A methionine near the end of a helix lies at the heart of this binding site, with glutamates and glutamines nearby and a proline-containing loop just beyond. The target is a stress-response A/B barrel domain-containing protein from Erysipelotrichaceae, possibly just one domain of it, and the binder is an antibody Fv. All structures and binding outcomes here are computed estimates, and none has been measured.

Target: MIRHVVMWKLKEGVKVESIFPAFKQYLEETAMQMPGVKIDQLSAYPLTTSNMDMILVSTFSDEKQLANYQNHPTHQQATALLKGNVETRSCMDYEINIR

Starting binder: VH: QVQLQQPGADLVRPGVSVKLSCKASGYTFTDYPLNWVKQRPGQGLEWIGMIKTDSGETRLSQKFKDKATLTVDKSSSTAYMQLSSPTSEDSAVYYCARDENGLPGFDYWGQGTLVTVSA VL: DIVLTQSPASLTVSLGQRATISCRASKSSSPPRINLVEWYQQKPGQPPKLLIYRTPTLDSGIPARFSGSGSRTDFTLTINPVEADDVATYYCQQYRNMKYTFGGGTKLEIK

Here is the predicted structure of the unmutated complex.
């Protein structure tokens, strides 16, 4: 199993409310159609102690399904919402063993 | 060869729940979501719901939220739909159908099960 | 839930002519650009058959005389030229908000 964790910092002046609802809808619609793809957490509106604005925690059956998800047209439309609006993107992909 | 095998008919008494089956073969069952579709005689198609075959996660249309329950048995590559409290309005053909390779669209359909609710 | 409205409900054309079937999705606050439609053909006593997915893409083995067009809320299935084998009911479908919806269907008949 693969865990895919991504955090985004939006550029100054960009409102999360203008992006996150559509971003969330696109990612969830894509994941719902893809066995072996699970959104574990997708959150925005961080507490003031945070230095990032949005987080995705997701689990994939294997690297093939991670690639298929990222290349899905609806996922690409979700990432297009971020184009020009993201200051920093941080990502970690790692193997897990789920009981 | 991809196949979704459904029983051809099921006679059901009113109020007695019925469980319809859809046995998949010719592909990896857990790689494709399955959908259920209702069609009354001479009428159009109604989407009932979908199930992710790996996790058992479901989405149902609002109309069928309290009527249908979707499950899977991964070991037998079989999907099930249970109709609760059947009435004459539930008399229809019920199809199972596979989503096409992670994209919207049902590329393979079962032949359908004709459910008849009679006294 | 989304409503798909097909028009006309039935359509009669001559062999070799063009048939045009319309599908209109109810408006939504969500951007509709990514939510395209599928088209199905159903002959009596048979399950539906996928013709077009994610307008305008033809499914494998579907003749080029079938075509899909449109975007946002307005979609069209065109059959040109119509052949005798095309007598069927046609349904549009859309996936949106993790749910599917079918249109009401259009019966195609030949004079």
């Amino acid at each position: 199993m693969i865990r895919h964790v991504v955090m985004w910092k939006l550029k100054e002046g960009v409102k999360v409310e203008s992006i996150f609802p559509a971003f969330k809808q696109y990612l969830e619609e894509t994941a719902m159609q893809m066995p072996g793809v699970k959104i574990d957490q997708l959150s925005a509106y961080p507490l003031t102690t945070s230095n990032m604005d949005m987080i995705l925690v997701s689990t994939f059956s294997d690297e093939k399904q991670l690639a298929n998800y990222q290349n899905h047209p609806t996922h690409q439309q979700a990432t297009a919402l971020l184009k020009g609006n993201v200051e920093t993107r941080s990502c970690m992909d790692y193997e897990i063993n789920i009981r | 060869q991809v196949q979704l095998q459904q029983p051809g008919a099921d006679l059901v008494r009113p109020g007695v729940s019925v469980k319809l089956s859809c046995k998949a073969s010719g592909y990896t069952f857990t790689d494709y979501p399955l959908n259920w579709v209702k069609q009354r005689p001479g009428q159009g198609l109604e989407w009932i719901g979908m199930i992710k075959t790996d996790s058992g996660e479901t989405r149902l249309s609002q109309k069928f939220k309290d009527k249908a329950t979707l499950t899977v048995d991964k070991s037998s590559s079989t999907a099930y739909m249970q109709l609760s409290s059947p009435t004459s309005e539930d008399s229809a053909v019920y199809y199972c159908a596979r989503d096409e390779n992670g994209l919207p669209g049902f590329d393979y359909w079962g032949q359908g099960t004709l459910v008849t609710v009679s006294a | 839930d989304i409503v798909l409205t097909q028009s006309p409900a039935s359509l009669t054309v001559s062999l070799g002519q063009r048939a045009t079937i319309s599908c209109r999705a109810s408006k939504s606050s969500s951007p509709p650009r990514i939510n395209l439609v599928e088209w199905y053909q159903q002959k009596p006593g048979q399950p539906p058959k996928l013709l077009i997915y994610r307008t305008p893409t033809l499914d494998s083995g579907i003749p080029a005389r079938f075509s899909g067009s449109g975007s946002r809320t307005d979609f069209t299935l065109t059959i040109n030229p119509v052949e005798a084998d095309d007598v069927a009911t046609y349904y549009c479908q859309q996936y949106r908000n993790m749910k599917y919806t079918f249109g009401g269907g259009t019966k195609l008949e030949i004079k």

Numbering is sequential along each chain. Binder residues carry the prefix VH or VL, and all other residues belong to the target. Each variant is made from, and compared with, the best design so far, called the parent.

At the start, VH M50, VH K52, VH E57, VH R59 and VL M98 surround the methionine, M32. CDR-L1 and CDR-L3 face the helix running from A22 to Q33, CDR-H2 reaches the loop at P35 and G36, and CDR-H3 extends to H72.

## Variant 1: VH 59

Problem: What would you expect VH R59Y to do to the strength of binding?

Solution: Probably weaken it, according to the prediction. In the parent, VH R59 of CDR-H2 rests against M32. The variant cannot be placed on the target with confidence, so its contacts offer no explanation. One possibility is that a long, flexible arginine fits beside the methionine more easily than a rigid ring does. The parent is kept.

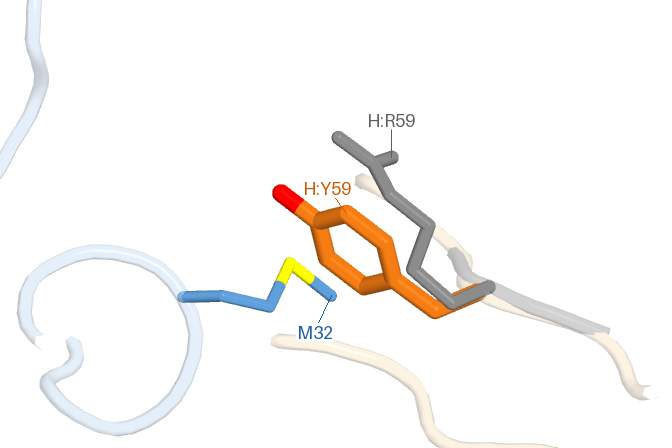
VH R59Y beside target M32, with the variant laid onto the parent's pose, the old side chain in gray, the new one in orange and the target in blue. Here and below, any dashes link polar atoms that lie close in one sampled model; the text goes by what most predictions agree on, which may be fewer bonds.

## Variant 2: VL 97 and 98

Problem: How would you describe the impact of VL N97G with VL M98F on binding?

Solution: Positive, by prediction. Both positions are in CDR-L3. Glycine at VL 97 gives up the hydrogen bond to Q25 but keeps the backbone bond to E29. VL F98 lies against E28, E29 and M32, as the methionine did, and VH K52 gains contact with P35. A broad ring may cover M32 and the glutamates' carbon chains more fully, though either substitution could be responsible. Both carry forward.

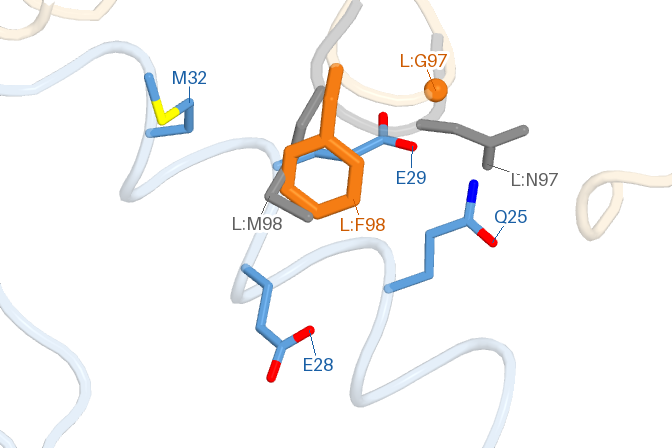
VL M98F and VL N97G with target Q25, E28, E29 and M32.

## Variant 3: VH 33, VL 36 and 95

Problem: Is binding lower or higher after VH P33V, VL L36D and VL Y95F?

Solution: Higher, as modelled. In CDR-H1, VH V33 touches Q33 and P35, where the parent's proline touches only P35. In CDR-L3, VL F95 stays against E29 and Q33 but lacks the hydroxyl for tyrosine's bond to the E29 backbone. VL 36 in CDR-L1 has no lasting contact before or after.

Nearby, VH K52 trades its P35 contact for a hydrogen bond to the M34 backbone, and VH N101 loses its bond to the P35 backbone. The tyrosine hydroxyl appears dispensable, but the gain cannot be assigned to one substitution. All three carry forward.

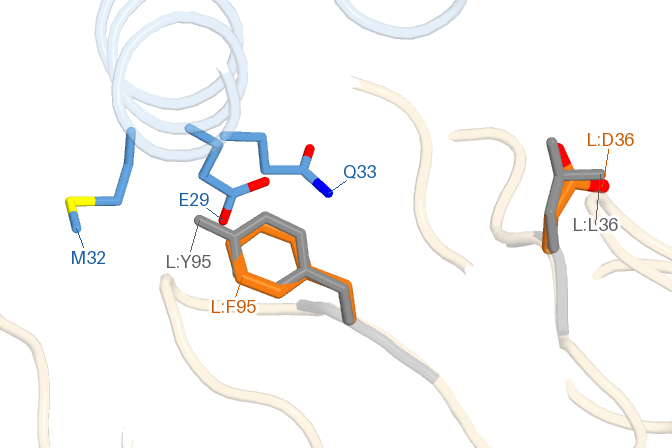
VL Y95F and VL L36D with target E29, M32 and Q33.

## Variant 4: VH 101

Problem: Does binding survive VH N101L intact?

Solution: No, it is predicted to weaken. VH N101 in CDR-H3 only grazes Q65 and N68, and leucine makes no consistent contact at all. So small a change in contacts says little, but a hydrocarbon side chain plausibly suits these polar neighbours less well than an amide does. The parent is kept.

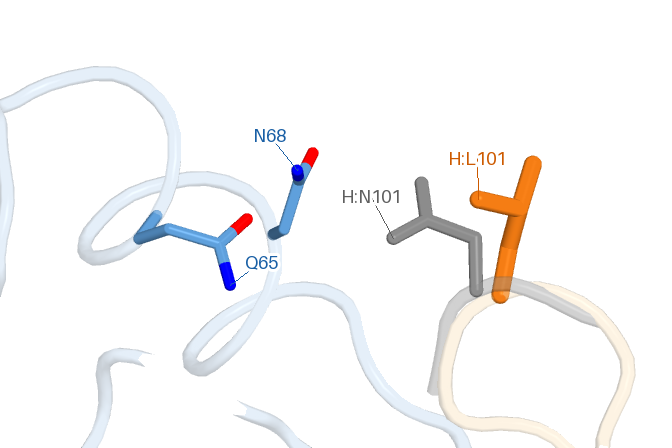
VH N101L with target Q65 and N68.

## Variant 5: VL 34 and 98

Problem: How would you characterise the impact of VL I34A with VL F98H on the bound state?

Solution: The modelled bound state is greatly destabilised. In CDR-L1, the backbone of VL I34 hydrogen-bonds to Q77, whereas alanine only brushes that residue. VL H98 still lies against E28 and E29 and makes a backbone bond to E29, but it loses M32. A smaller, more polar ring may be a poor partner for methionine, although the lost Q77 bond could matter too. Neither substitution is kept.

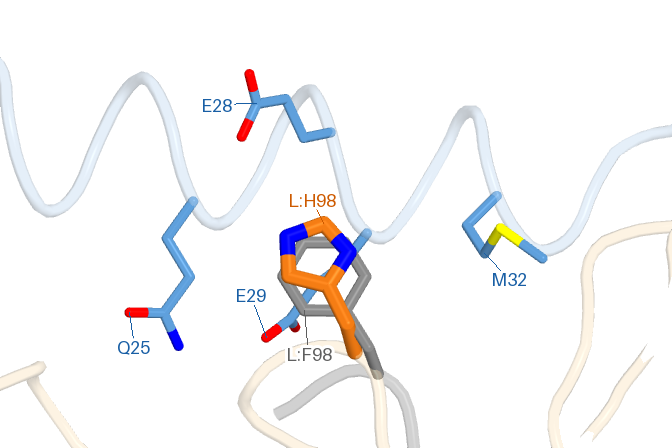
VL F98H with target Q25, E28, E29 and M32.

## Variant 6: VH 32 and VL 33

Problem: What would you expect VH Y32F with VL R33V to do to the strength of binding?

Solution: Probably strengthen it, the prediction says. VH 32 in CDR-H1 is at the fringe of P35 with either ring. In CDR-L1, VL R33 lies against Y26 and T74 and forms a salt bridge with E29. Valine gives these up, and its backbone hydrogen-bonds to Y26 and Q77 instead.

Neighbouring contacts shift: VL P31 moves from A22 to L81, and VL P32 gains Q25 while losing its backbone bond to Y26. VH M50 also picks up Q33. A better-seated CDR-L1 may outweigh the lost salt bridge, though the valine is not tested alone. Both substitutions carry forward.

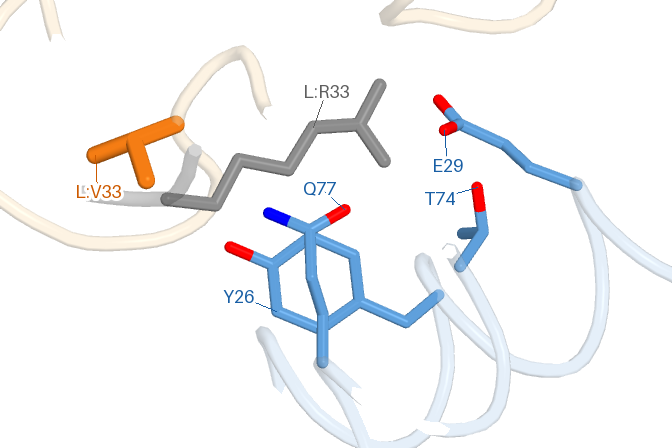
VL R33V with target Y26, E29, T74 and Q77.

## Variant 7: VH 50 and 59, VL 95

Problem: How would you describe the impact of VH M50L, VH R59Y and VL F95N on binding?

Solution: Strongly negative, by prediction. In the parent, VH M50 of CDR-H2 touches M32 and Q33, VH R59 touches M32, and VL F95 covers E29 and Q33. The variant has no reliable pose. VH R59Y is already unfavourable alone, and a branched leucine and a small, polar asparagine may further disturb the fit around M32 and Q33. The parent is kept.

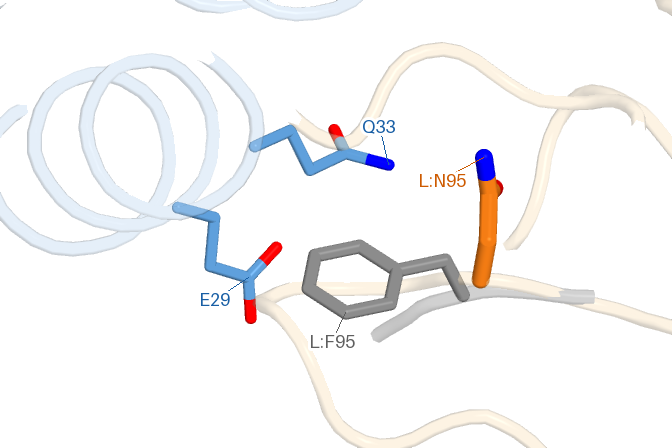
VL F95N with target E29 and Q33, the variant laid onto the parent's pose.

## Variant 8: VH 54 and 57, VL 34

Problem: Is binding lower or higher after VH D54W, VH E57Q and VL I34L?

Solution: Much lower, as modelled. In the parent's CDR-H2, VH D54 rests on P35 and hydrogen-bonds to the G36 backbone, while VH E57 touches M32. VL I34 makes only glancing contact with Q77. Again the variant's placement is uncertain. Bulky tryptophan is a reasonable suspect, since it cannot accept a hydrogen bond as aspartate does, but the substitutions cannot be separated. None is kept.

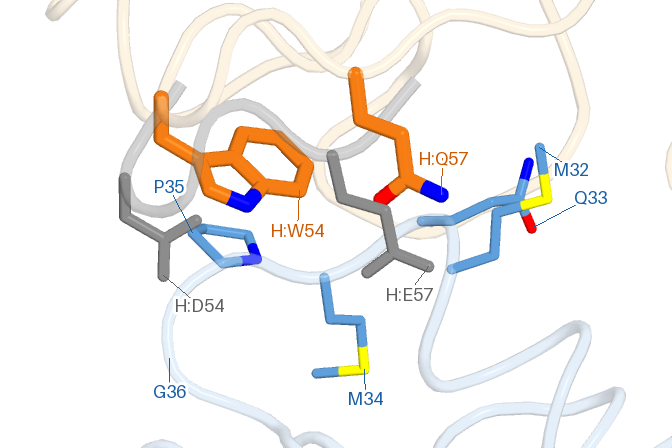
VH D54W and VH E57Q with target M32, Q33, M34, P35 and G36.

## Variant 9: VH 53, 101 and 102

Problem: Does binding survive VH T53W, VH N101Y and VH G102Q intact?

Solution: No, it is expected to weaken. VH W53 loses threonine's faint contact with P35. VH Y101 hydrogen-bonds to N68, where the parent's asparagine bonds to Q65. VH Q102 keeps glycine's backbone bond to H72, and adds contact with M34 and a bond to Q65.

Elsewhere, VH W47 and VL F95 gain M32 and VL F98 gains Q25. However, VH M50 loses Q33, and VH D54 lets go of both P35 and G36. Dislodging CDR-H2 from that loop may cost more than the new contacts return. The parent is kept.

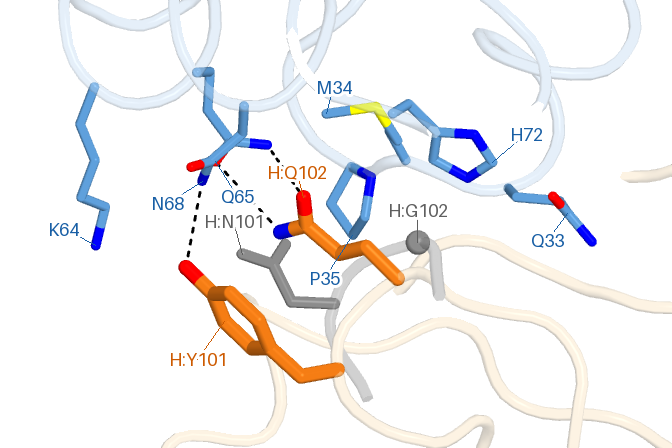
VH G102Q and VH N101Y with target Q33, M34, P35, K64, Q65, N68 and H72.

## Variant 10: VH 102

Problem: How would you characterise the impact of VH G102N on the bound state?

Solution: The bound state is predicted to be stabilised. Asparagine preserves the backbone bond to H72, settles against M34 and hydrogen-bonds to Q65, while VH M50 loses Q33. An amide side chain seems to use space that glycine leaves empty. Glutamine makes the same contacts in variant 9, so that setback may stem from the accompanying substitutions or from glutamine's extra length. VH G102N carries forward.

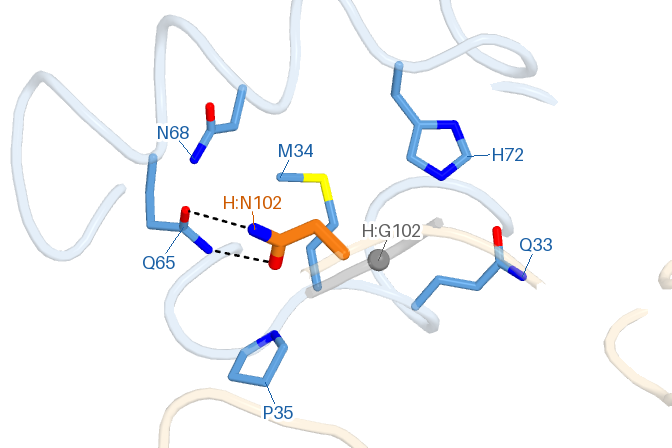
VH G102N with target Q33, M34, P35, Q65, N68 and H72.

## Variant 11: VH 107, VL 30 and 56

Problem: What would you expect VH D107A, VL S30P and VL P56S to do to the strength of binding?

Solution: Probably strengthen it, on the computed estimate. These positions, in CDR-H3, CDR-L1 and CDR-L2 respectively, have no sustained contact with the target before or after. The visible gain is VH L103 meeting H72. Altered loop shape or flexibility could be involved, but direct contacts do not explain the result. All three carry forward.

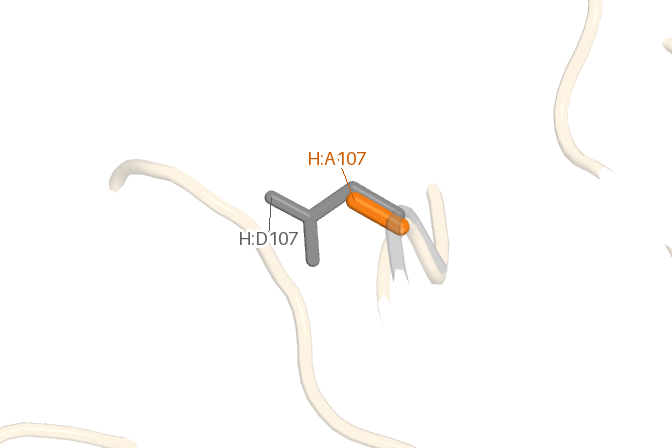
VH D107A, with no target residue close enough to be drawn.

## Variant 12: VH 106 and VL 32

Problem: How would you describe the impact of VH F106L with VL P32G on binding?

Solution: Negative, by prediction. VL P32 sits against A22, Q25 and Y26, whereas glycine offers only a backbone bond to Y26. VL V33 takes up contact with A22 and Y26, and the VL I34 backbone bonds to Y26.

VH 106 in CDR-H3 stays clear of the target, yet VH E57 loses M32, VH N102 loses its Q65 bond and VH P104 loses Q33. Removing proline's ring may loosen CDR-L1, and the smaller leucine may support CDR-H3 less well. The parent is kept.

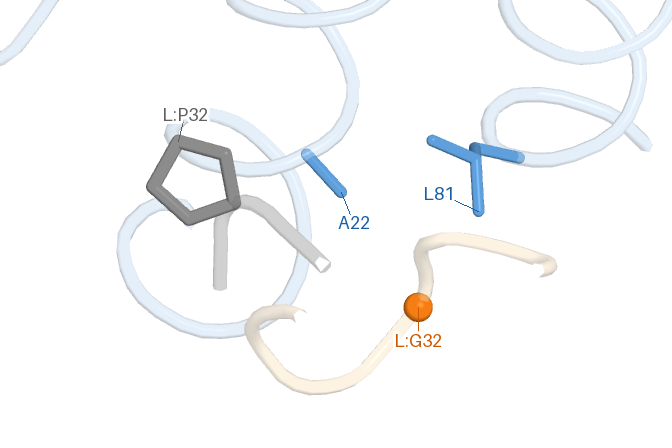
VL P32G with target A22 and L81, the parent laid onto the variant's pose.

## Variant 13: VH 30 and 54, VL 100

Problem: Is binding lower or higher after VH T30S, VH D54N and VL Y100R?

Solution: Far lower, as modelled. VH 30 in CDR-H1 skims P35 either way. VH N54 still rests on P35, but bonds to that residue's backbone in place of G36's. In CDR-L3, VL R100 hydrogen-bonds to Q33 as the tyrosine does.

VH K52 gains P35, but CDR-H3 loses ground: VH N102 parts from Q65, VH L103 from H72 and VH P104 from Q33. Either losing aspartate's charge or replacing a ring with a charged, flexible chain could unsettle the fit. None of the substitutions is kept.

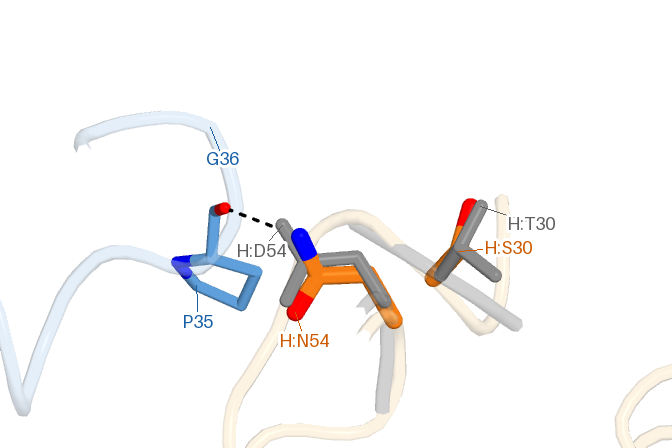
VH D54N and VH T30S with target P35 and G36.

## Variant 14: VH 59 and 102

Problem: Does binding survive VH R59Y with VH N102V intact?

Solution: No, it is predicted to weaken sharply. Here VH Y59 does reach M32, as arginine does. VH V102 touches N68 but loses M34 and the bonds to Q65 and H72. VH V33 shifts from P35 to M34, VH E57 loses M32 and VH L103 loses H72, while VH P104 gains P73 and VL F95 gains M32.

Valine has no polar group to offer Q65, which probably adds to the penalty seen with VH R59Y alone. The parent is kept.

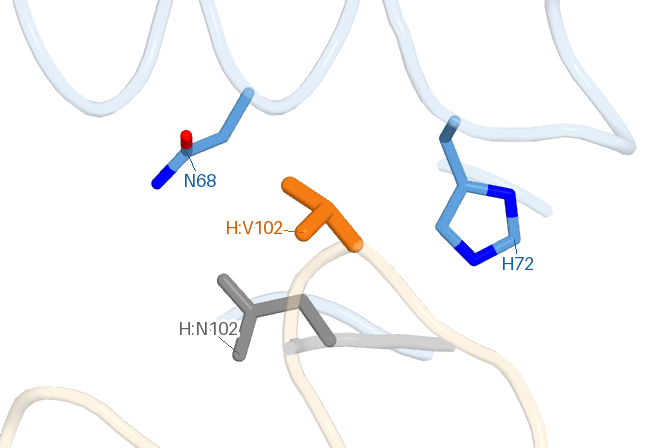
VH N102V with target N68 and H72, the parent laid onto the variant's pose.

## Variant 15: VL 96

Problem: How would you characterise the impact of VL R96V on the bound state?

Solution: The modelled bound state is severely destabilised. VL R96 in CDR-L3 lies against Y26, forms a salt bridge with E29 and hydrogen-bonds to Q77. Valine only just reaches Q25 and E29.

New contacts appear between VH N102 and the Q33 backbone, VL S29 and Q25, and VL P32 and L81. Meanwhile VH E57 loses M32, VH N102 loses Q65 and VH P104 loses Q33. Arginine's reach and charge apparently let it span two target helices, which short, neutral valine cannot do. The parent is kept.

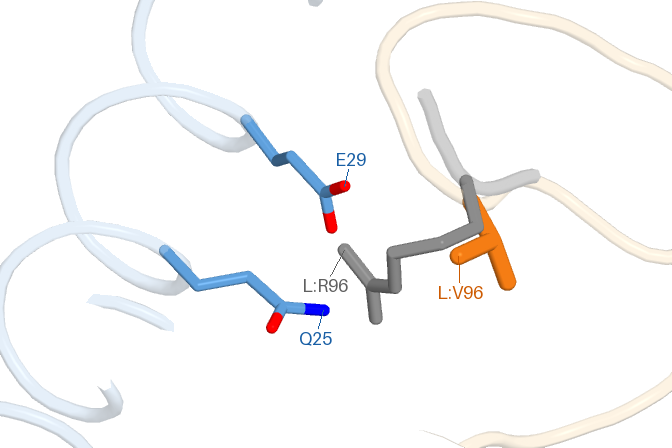
VL R96V with target Q25 and E29, the parent laid onto the variant's pose.

## The resulting design

Variant 11 is the best overall, with a confidently modelled interface and far better predicted binding than the start. It carries VH Y32F, VH P33V, VH G102N and VH D107A, together with VL S30P, VL R33V, VL L36D, VL P56S, VL Y95F, VL N97G and VL M98F.

Final binder: VH: QVQLQQPGADLVRPGVSVKLSCKASGYTFTDFVLNWVKQRPGQGLEWIGMIKTDSGETRLSQKFKDKATLTVDKSSSTAYMQLSSPTSEDSAVYYCARDENNLPGFAYWGQGTLVTVSA VL: DIVLTQSPASLTVSLGQRATISCRASKSSPPPVINDVEWYQQKPGQPPKLLIYRTSTLDSGIPARFSGSGSRTDFTLTINPVEADDVATYYCQQFRGFKYTFGGGTKLEIK

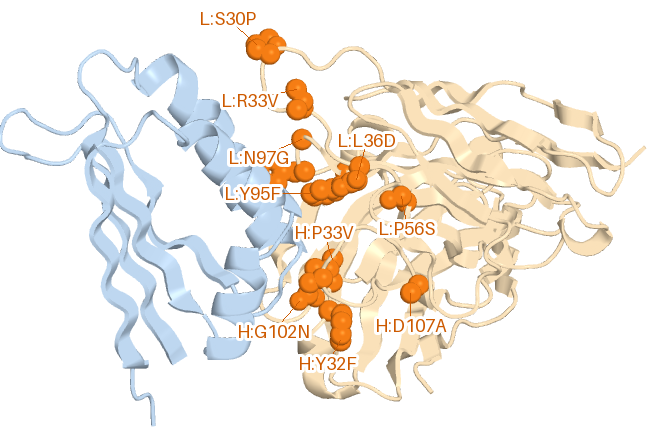
The final complex, with the target in pale blue, the binder in pale orange and side chains that differ from the start as orange spheres.

## What this target wants

Single substitutions give the clearest guidance. The predictions favour arginine at VL 96 to engage Y26, E29 and Q77, and asparagine at VH 102 to meet M34, Q65 and H72. They also prefer arginine to tyrosine at VH 59, and asparagine to leucine at VH 101.

Combined substitutions support a more tentative picture. The favoured designs enclose M32 with VL F98, VH R59 and the rest of CDR-H2, and meet Q33 with the rings of VL F95 and VL Y100. They hold P35 and G36 with a short, acidic VH D54. In CDR-L1, they lay VL P32 against the helix and use backbone bonds from VL V33.

The predictions argue against shortening VL 96 to valine and, less certainly, against tryptophan at VH 53 or VH 54, smaller polar residues at VL 95 or VL 98, and glycine at VL 32. Above all, they favour additions that leave the existing hold on E29, M32 and the P35 loop in place.